The surface that the binder covers is a patch of strands and loops, edged by a short helical stretch, on a lipocalin-like domain-containing protein from Prevotellaceae. It mixes aromatic side chains with many acidic ones. Every structure and effect described here is computed, and none rests on a binding measurement.

Target sequence: MFIYLITQTNLDMRCVIILSFLALCACKATSKKAFGPEQRLTYSKQEAKSSCVGERINWQAISLTNKCPLVKSKETLPYDKRIDIKTVKYNLIESKLLKGASAFLCDGGNKLRYLPLPNKGDVSLILVPMDCGDFDYRFYLLTIKNNTVISDLYVEGIWYEPGGPELEEITSFKIDKNFSVKVKTISLGSPQKVRNYIIRYDGKIIEKKN

Starting binder, a 75-residue minibinder: GVPPLTGRDLKAIRRFVARAVARARKRRGSRATRRRELRIALRLVDRGLRGAQSNAQRHILSFLRRHARRYLRAQ

Predicted structure:
Amino acid sequence: MFIYLITQTNLDMRCVIILSFLALCACKATSKKAFGPEQRLTYSKQEAKSSCVGERINWQAISLTNKCPLVKSKETLPYDKRIDIKTVKYNLIESKLLKGASAFLCDGGNKLRYLPLPNKGDVSLILVPMDCGDFDYRFYLLTIKNNTVISDLYVEGIWYEPGGPELEEITSFKIDKNFSVKVKTISLGSPQKVRNYIIRYDGKIIEKKN
Amino acid sequence: GVPPLTGRDLKAIRRFVARAVARARKRRGSRATRRRELRIALRLVDRGLRGAQSNAQRHILSFLRRHARRYLRAQ
Repeated sequence: MFIYLITQTNLDMRCVIILSFLALCACKATSKKAFGPEQRLTYSKQEAKSSCVGERINWQAISLTNKCPLVKSKETLPYDKRIDIKTVKYNLIESKLLKGASAFLCDGGNKLRYLPLPNKGDVSLILVPMDCGDFDYRFYLLTIKNNTVISDLYVEGIWYEPGGPELEEITSFKIDKNFSVKVKTISLGSPQKVRNYIIRYDGKIIEKKN
Repeated sequence: GVPPLTGRDLKAIRRFVARAVARARKRRGSRATRRRELRIALRLVDRGLRGAQSNAQRHILSFLRRHARRYLRAQ
């Protein structure tokens, strides 16, 4: 029974499931239950007061512009939190409302999951999970200006060796009051690496070099 | 031109690479078969990179390429 599940190469498209058997607790923890659409319903109650004025209905003029497809963040700067993927609740936005957002979708869906961060002027900041495939938790910081994705940066997550359970990298980040982004990466057998970035008013994320 | 990389394509490439790497790591099958699968994986990753639409997609594909190359050299 277990030998057949492990040795059935004809189930290659289910190799994730077989590897999940070997990593029982991790497989259950990596189920996509935590990323369900329930987060949208919770956030829309609070978003009724946000700068997202979809409910302030003059759809002809206001909703057709760059106004408010994204909800206002409850976060403040400095931001120095780790995302708990077991409890996180996402906002949703139709990917067609943001030019370039489809590049961050992993399956045939049309809605982008995100967590809003404080804006820098008219540049919106969001965290987007990209767990394309058997899940490893991975978040990218996107900058959005005029309903267009300007930049994306990997900021938080865990990477395992492909096809195996061995930990490769852990990455985390923080953003200060000046919109400087510090990204730390810890790799197996290597010293910690720190990369520093600044978010510009045009939405570009520029690495600060020494 | 080169078609834009979709999330479905990226998922499929990731699954293929993970399988090829796992088999190479465990030395399953013949050496010739393991090397062939890793070379196919690298071709899929390179095609994906040509169609990549974001730094996130390129980041994921570059990670996969690094590992597939490592295991191919080790066979």

The binder meets the target with helix 1, helix 3 and the loop leading into helix 3. Swaps always name binder residues. Each variant is compared with the baseline, the best design up to that point, initially the starting binder.

Arg19Tyr + Asn55Lys changes a helix 1 arginine with no steady target contact and a helix 3 asparagine that rests on the target's Asp152 and hydrogen-bonds to it through the backbone. The pair is predicted to weaken binding greatly. No reliable pose emerges, so neither swap can be singled out.

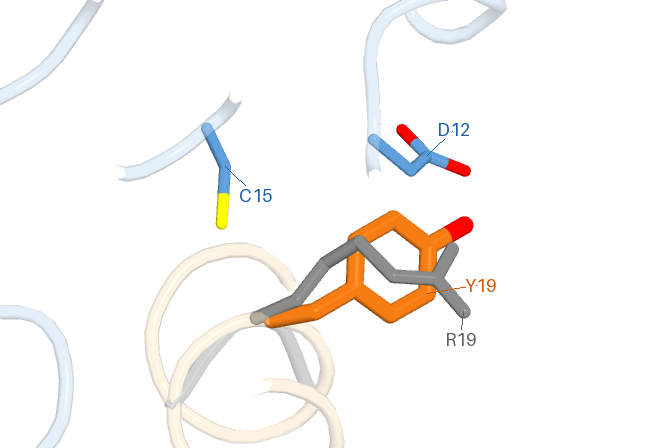
Arg19Tyr on the baseline pose with the target's Asp12 and Cys15; close-ups show old side chains in gray, new ones in orange and target residues in blue. Only one of the repeated predictions is pictured each time, with dashes for its possible hydrogen bonds; the text follows the consensus of the predictions, so the two can differ.

Phe63Met replaces a helix 3 ring lying against the target's Trp159, Pro162 and Glu168. This variant is thought to leave the binder about as able to bind. In a shifted pose, methionine keeps only Trp159, suggesting that a flexible hydrophobic side chain can do the essential work here. Phe63 stays.

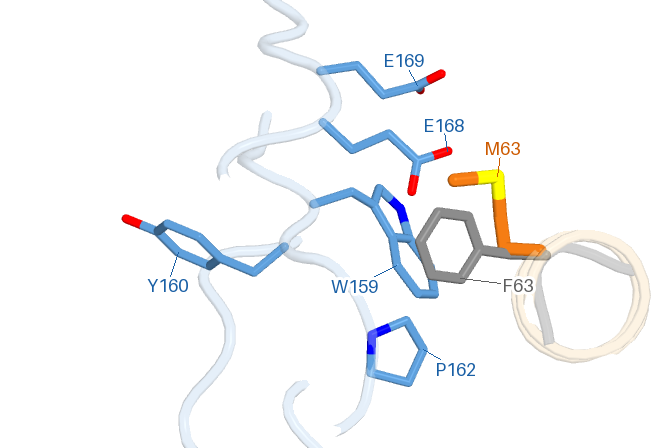
Phe63Met with the target's Trp159, Pro162 and Glu168.

Ser54Ala removes the hydroxyl from a loop residue that sits against the target's Phe104. Bearing this swap, the binder is expected to bind far less strongly. The complex has no dependable pose. The hydroxyl may help shape the entry into helix 3, although the contacts do not establish this.

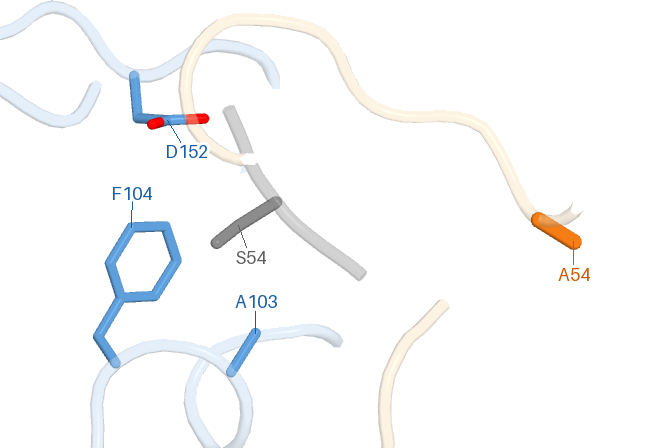
Ser54Ala on the baseline pose, with the target's Ala103, Phe104 and Asp152.

Arg19Lys keeps the positive charge at a helix 1 position with no lasting partner. It leaves the predicted grip on the target essentially unchanged and is not retained. Lysine finds no partner either, while a shift in pose brings the binder's Val21 onto the target's Pro162 in place of Ala18.

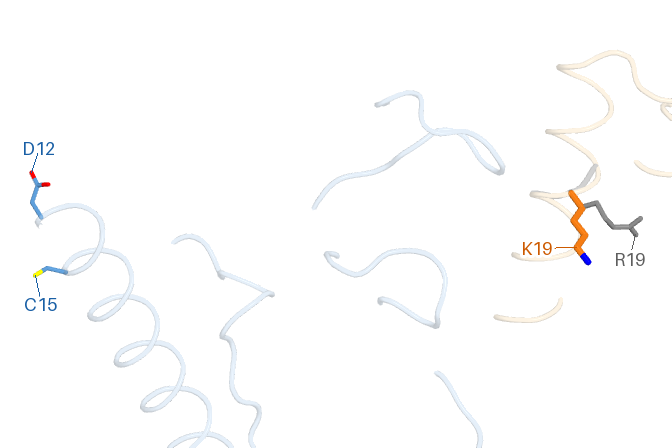
Arg19Lys with the target's Asp12 and Cys15.

Ala56Arg + Tyr71Trp alters both ends of helix 3. Ala56 nestles among the target's Phe104, Met130 and Tyr140, with a backbone hydrogen bond to Asp152, and Tyr71 hydrogen-bonds to the target's Glu161. The modelled binding is much worse. The binder adopts a different pose in which neither new residue holds a contact. Arginine may be too large for alanine's niche, and tryptophan lacks tyrosine's hydroxyl, but the effects cannot be separated.

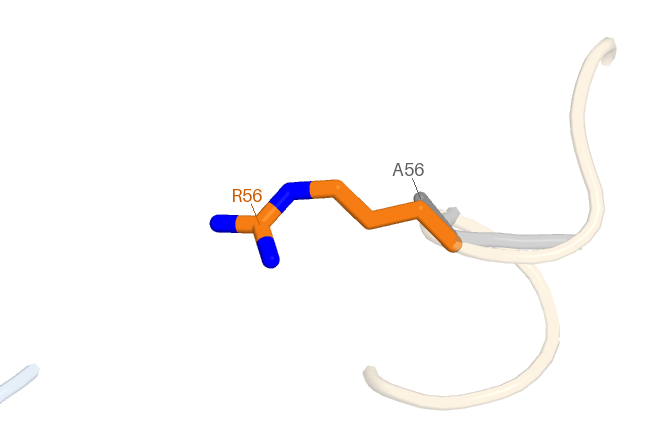
Ala56Arg with the old binder laid onto the new pose, where no target residue is near enough to draw.

Leu10Gly removes a helix 1 side chain that leans on the target's Cys132. Predicted affinity falls sharply, and no credible pose is found. Glycine offers no hydrophobic surface and favors helices poorly, so the cost could lie in the contact, the binder's fold or both.

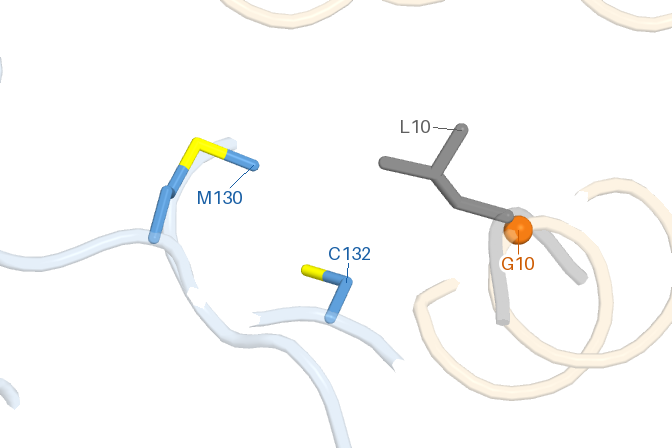
Leu10Gly on the baseline pose, with the target's Met130 and Cys132.

Val21Trp + His59Ser enlarges a helix 1 residue that grazes the target's Glu161 and Pro162, and shrinks a helix 3 histidine that hydrogen-bonds to the target's Tyr140 and fits against Tyr140, Tyr154 and Trp159. The calculations predict far weaker binding. The pose is uncertain. Serine would probably leave the aromatic cluster unfilled, though the added tryptophan may also interfere.

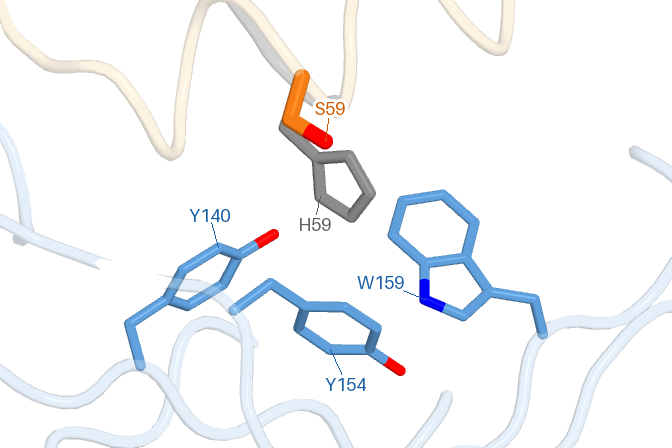
His59Ser on the baseline pose, with the target's Tyr140, Tyr154 and Trp159.

Ile60Val trims one carbon from a helix 3 residue touching the target's Met130 and Trp159. The variant is thought to be much less able to bind. Valine reaches only Trp159, the pose shifts, and the binder's Asn55 and Gln57 lose their hydrogen bonds to the target's Asp152 and Ala103. Isoleucine's extra reach appears to help seat the start of this helix.

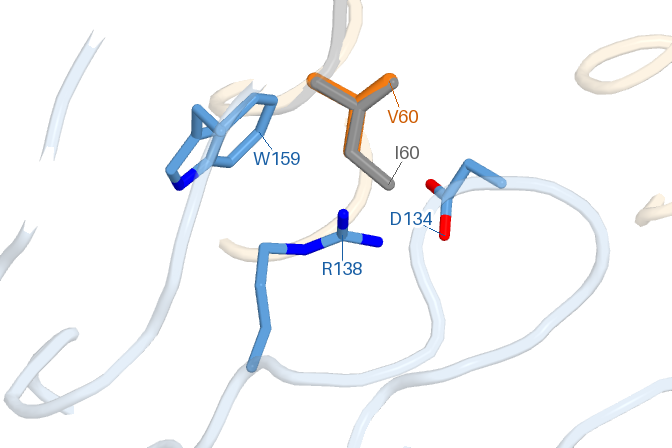
Ile60Val with the old binder laid onto the new pose, near the target's Asp134, Arg138 and Trp159.

Arg25Glu + His59Gln reverses a helix 1 charge that pairs with the target's Glu161 and hydrogen-bonds to the Gly163 backbone, and again takes the histidine from the aromatic cluster. With these swaps, the binder is predicted to bind far less strongly. No pose is well defined. Glu25 would face a like charge and glutamine lacks a ring, so either could be responsible.

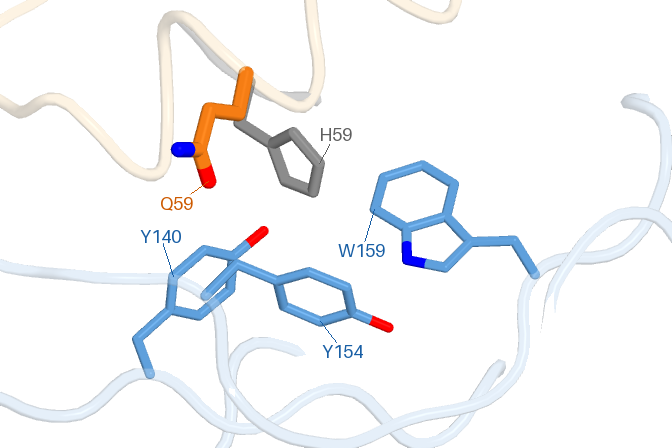
His59Gln on the baseline pose, with the target's Tyr140, Tyr154 and Trp159.

Arg19Val + Asn55His changes the unengaged helix 1 arginine and the asparagine on the target's Asp152. Adding the pair greatly loosens the computed grip. Val19 makes no steady contact, and His55 keeps the backbone hydrogen bond but no longer rests on Asp152. The pose moves, breaking the salt bridge between the binder's Arg66 and the target's Glu169. Asparagine often caps a helix and may do so here, but both variants at position 55 also alter position 19.

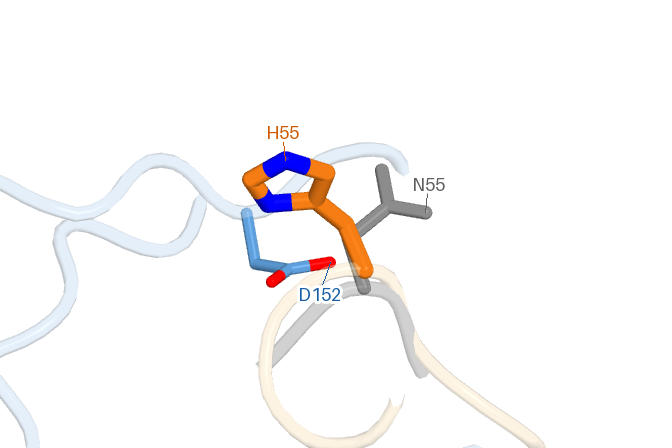
Asn55His with the target's Asp152.

Gly7Gln + Arg66Tyr adds a side chain where helix 1 brushes the target's Leu105 and Cys106, and replaces the helix 3 arginine paired with the target's Glu169. Predicted binding is much worse, with no trustworthy pose. Crowding at position 7 and the missing charge at position 66 are both plausible causes.

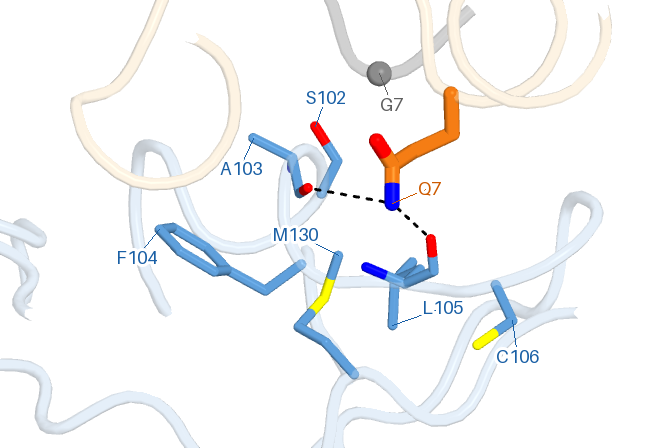
Gly7Gln with the target's Ala103, Phe104, Leu105 and Cys106.

Lys11Met removes a helix 1 charge that only skims the target's Cys106, Asp107, Cys132 and Gly133. Computed affinity is roughly maintained, and the baseline keeps lysine. In a shifted pose, methionine settles against Asp107, Cys132 and Gly133, so closer packing here brings no evident benefit.

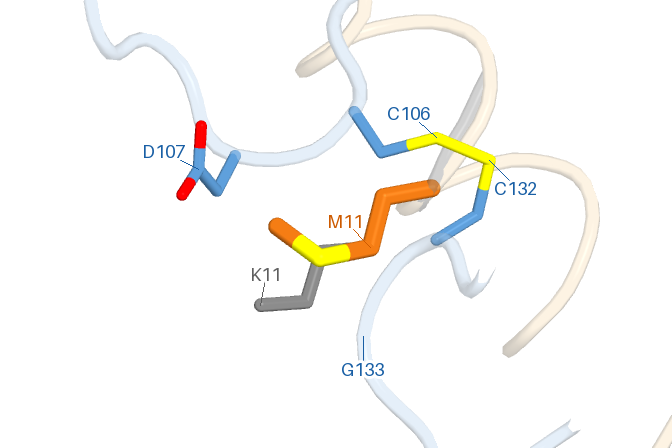
Lys11Met with the old binder laid onto the new pose, near the target's Asp107, Cys132 and Gly133.

Ala18Lys + Gln53Arg places positive charges at a helix 1 alanine resting on the target's Pro162 and a loop glutamine just reaching the target's Ala103. The pair is predicted to strengthen binding and becomes the baseline. Lys18 forms a salt bridge with the target's Asp134, while Arg53 remains marginal. As the pose shifts, the binder's Arg25 trades the target's Glu161 for Glu166, and Ser54 gains a hydrogen bond to the target's Ala103 backbone. Added positive charge plausibly suits this acidic surface, although neither swap is tested alone.

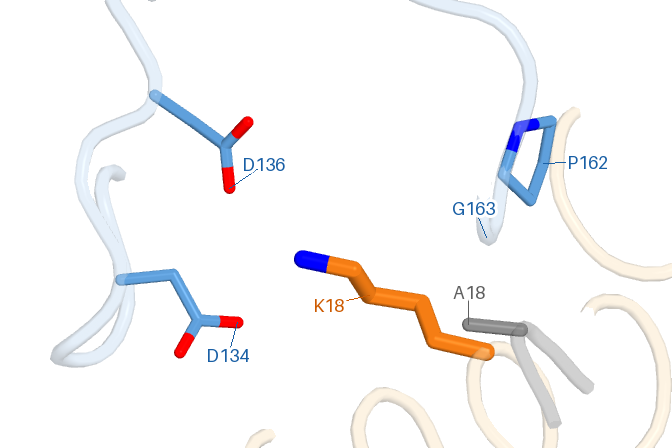
Ala18Lys with the target's Asp134, Asp136 and Pro162.

His59Phe + Phe63Asp replaces the histidine bonded to the target's Tyr140 and the phenylalanine lying on the target's Trp159. This variant is thought to leave the binder far less able to bind. No convincing pose results. Phenylalanine cannot make the histidine's hydrogen bond, and aspartate would put a negative charge beside Trp159 and the target's glutamates; either may contribute.

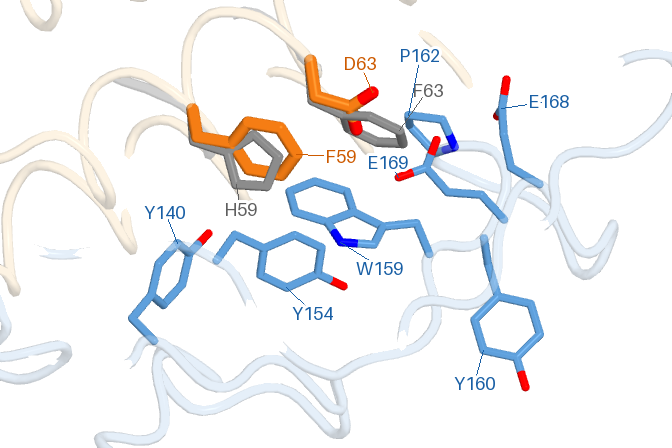
His59Phe + Phe63Asp on the baseline pose, with the target's Tyr140, Tyr154, Trp159, Glu168 and Glu169.

Arg14Glu reverses a helix 1 charge. The arginine forms salt bridges with the target's Asp134 and Asp136 and hydrogen-bonds to the Asp131 backbone, but also lies close to the target's Arg138. Carrying this swap, the binder is expected to bind more strongly, and it becomes the baseline. Glu14 pairs with Arg138 and lies against the target's Phe135, while the binder's Arg25 regains its salt bridge to Glu161. Turning repulsion from Arg138 into attraction apparently outweighs the lost aspartate pairings.

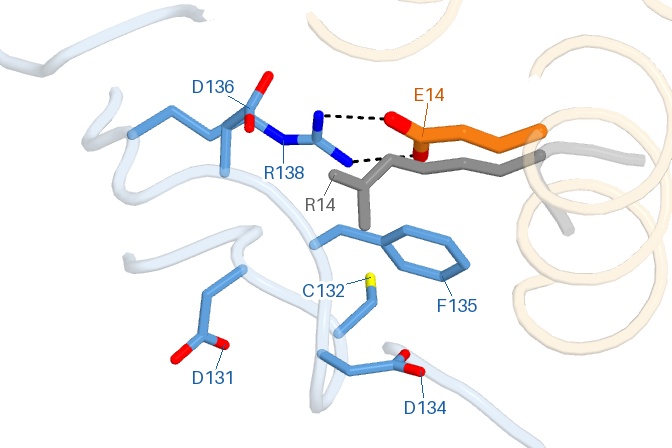
Arg14Glu with the target's Asp134, Phe135, Asp136 and Arg138.

Asp9Glu + Lys18Tyr changes a helix 1 aspartate with no steady contact, and the lysine that now touches the target's Phe135 and pairs with Asp136. The modelled grip stays about the same, so neither swap is adopted from this variant. Glu9 remains unengaged. Tyr18 spreads over the target's Asp134, Phe135 and Pro162 and hydrogen-bonds to the Gly163 backbone, gains that may merely offset the salt bridges lost by Lys18 and Arg25.

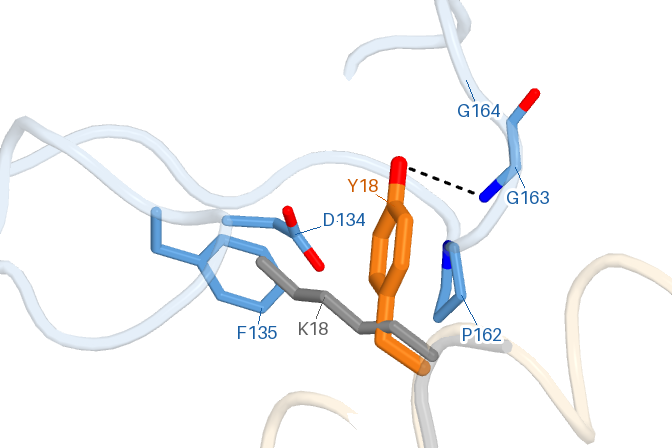
Lys18Tyr with the old binder laid onto the new pose, near the target's Asp134, Phe135, Pro162 and Gly163.

Lys18Tyr + His67Phe replaces the same lysine along with a helix 3 histidine that touches the target's Pro162 and hydrogen-bonds to Glu168. Predicted binding is better, and both swaps enter the baseline. Tyr18 makes much the same contacts as before, and Phe67 lies across the target's Trp159, Glu161, Pro162 and Glu168, so both rings meet the proline. The comparison with Asp9Glu + Lys18Tyr hints that phenylalanine's broader packing matters, but it is never tested without the tyrosine.

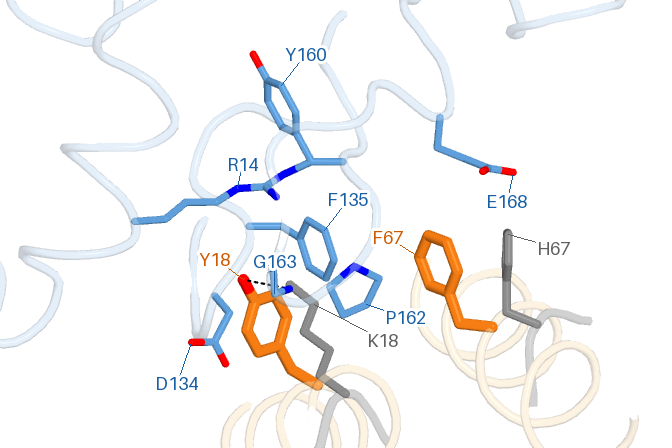
Lys18Tyr + His67Phe with the target's Asp134, Phe135, Pro162, Gly163 and Glu168.

Glu14Arg + Tyr18Glu removes the glutamate that pairs with the target's Arg138 and hydrogen-bonds to the Asp134 and Phe135 backbone, together with the tyrosine spanning Phe135 and Pro162. Computed affinity drops steeply. In a shifted pose, Arg14 engages only the target's Asp134 and Glu18 only Pro162. The result fits the earlier preference for glutamate at position 14, though exchanging a ring for an acid near the target's aspartates probably costs something too.

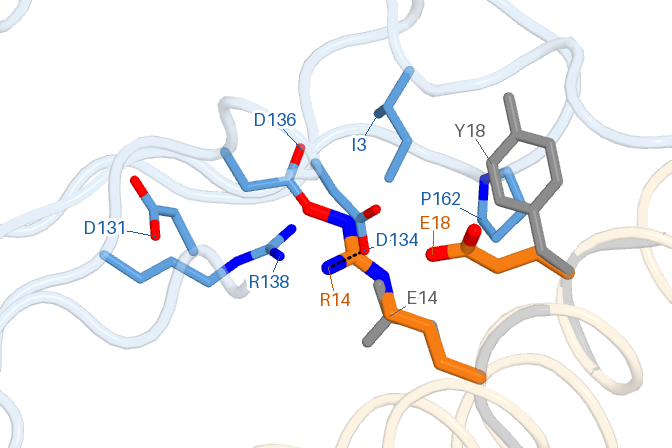
Glu14Arg + Tyr18Glu with the old binder laid onto the new pose, near the target's Asp134, Asp136, Arg138 and Pro162.

The best design overall differs from the start by Arg14Glu + Ala18Tyr + Gln53Arg + His67Phe. It is predicted to bind far better than the starting binder, with a confidently modelled interface.

Final binder: GVPPLTGRDLKAIERFVYRAVARARKRRGSRATRRRELRIALRLVDRGLRGARSNAQRHILSFLRRFARRYLRAQ

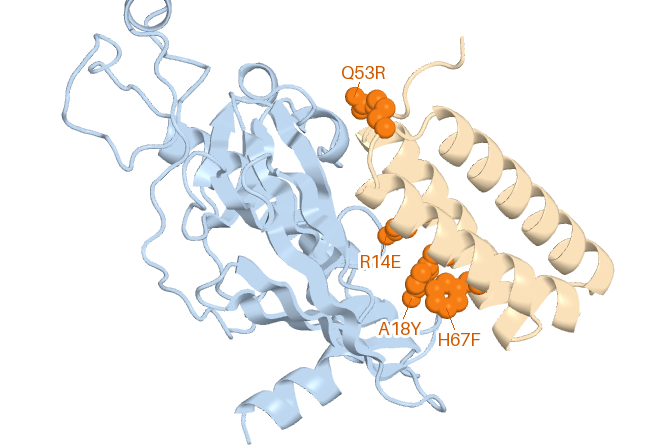
The final complex, with the target in pale blue, the binder in pale orange and side chains that differ from the start as orange spheres.

The predictions favor a closely fitted start to helix 3. Ser54 sits against the target's Phe104, Asn55 and a small Ala56 present their backbone to Asp152, and Gln57 hydrogen-bonds to Ala103, with Arg53 reaching Ser102 in the final model. His59 supplies a hydrogen-bonding ring to the target's aromatic cluster, and Ile60 reaches Met130. The evidence is most direct for Ser54 and Ile60, since positions 55, 56 and 59 change only alongside others.

Around the target's Trp159 and Pro162, the predictions favor hydrophobic and aromatic surfaces: phenylalanine or methionine at binder position 63, and tyrosine at 18 together with phenylalanine at 67. Charge is best matched locally. The binder's Arg25, Arg66 and Arg70 face the target's Glu161, Glu166, Glu168 and Glu169, whereas position 14 prefers glutamate opposite the target's Arg138.

The single swaps to avoid are glycine at binder position 10, alanine at 54 and valine at 60. On the weaker evidence of paired swaps, the predictions also disfavor bulk at 56, loss of His59 or Arg66, and acidic side chains at 18, 25 or 63.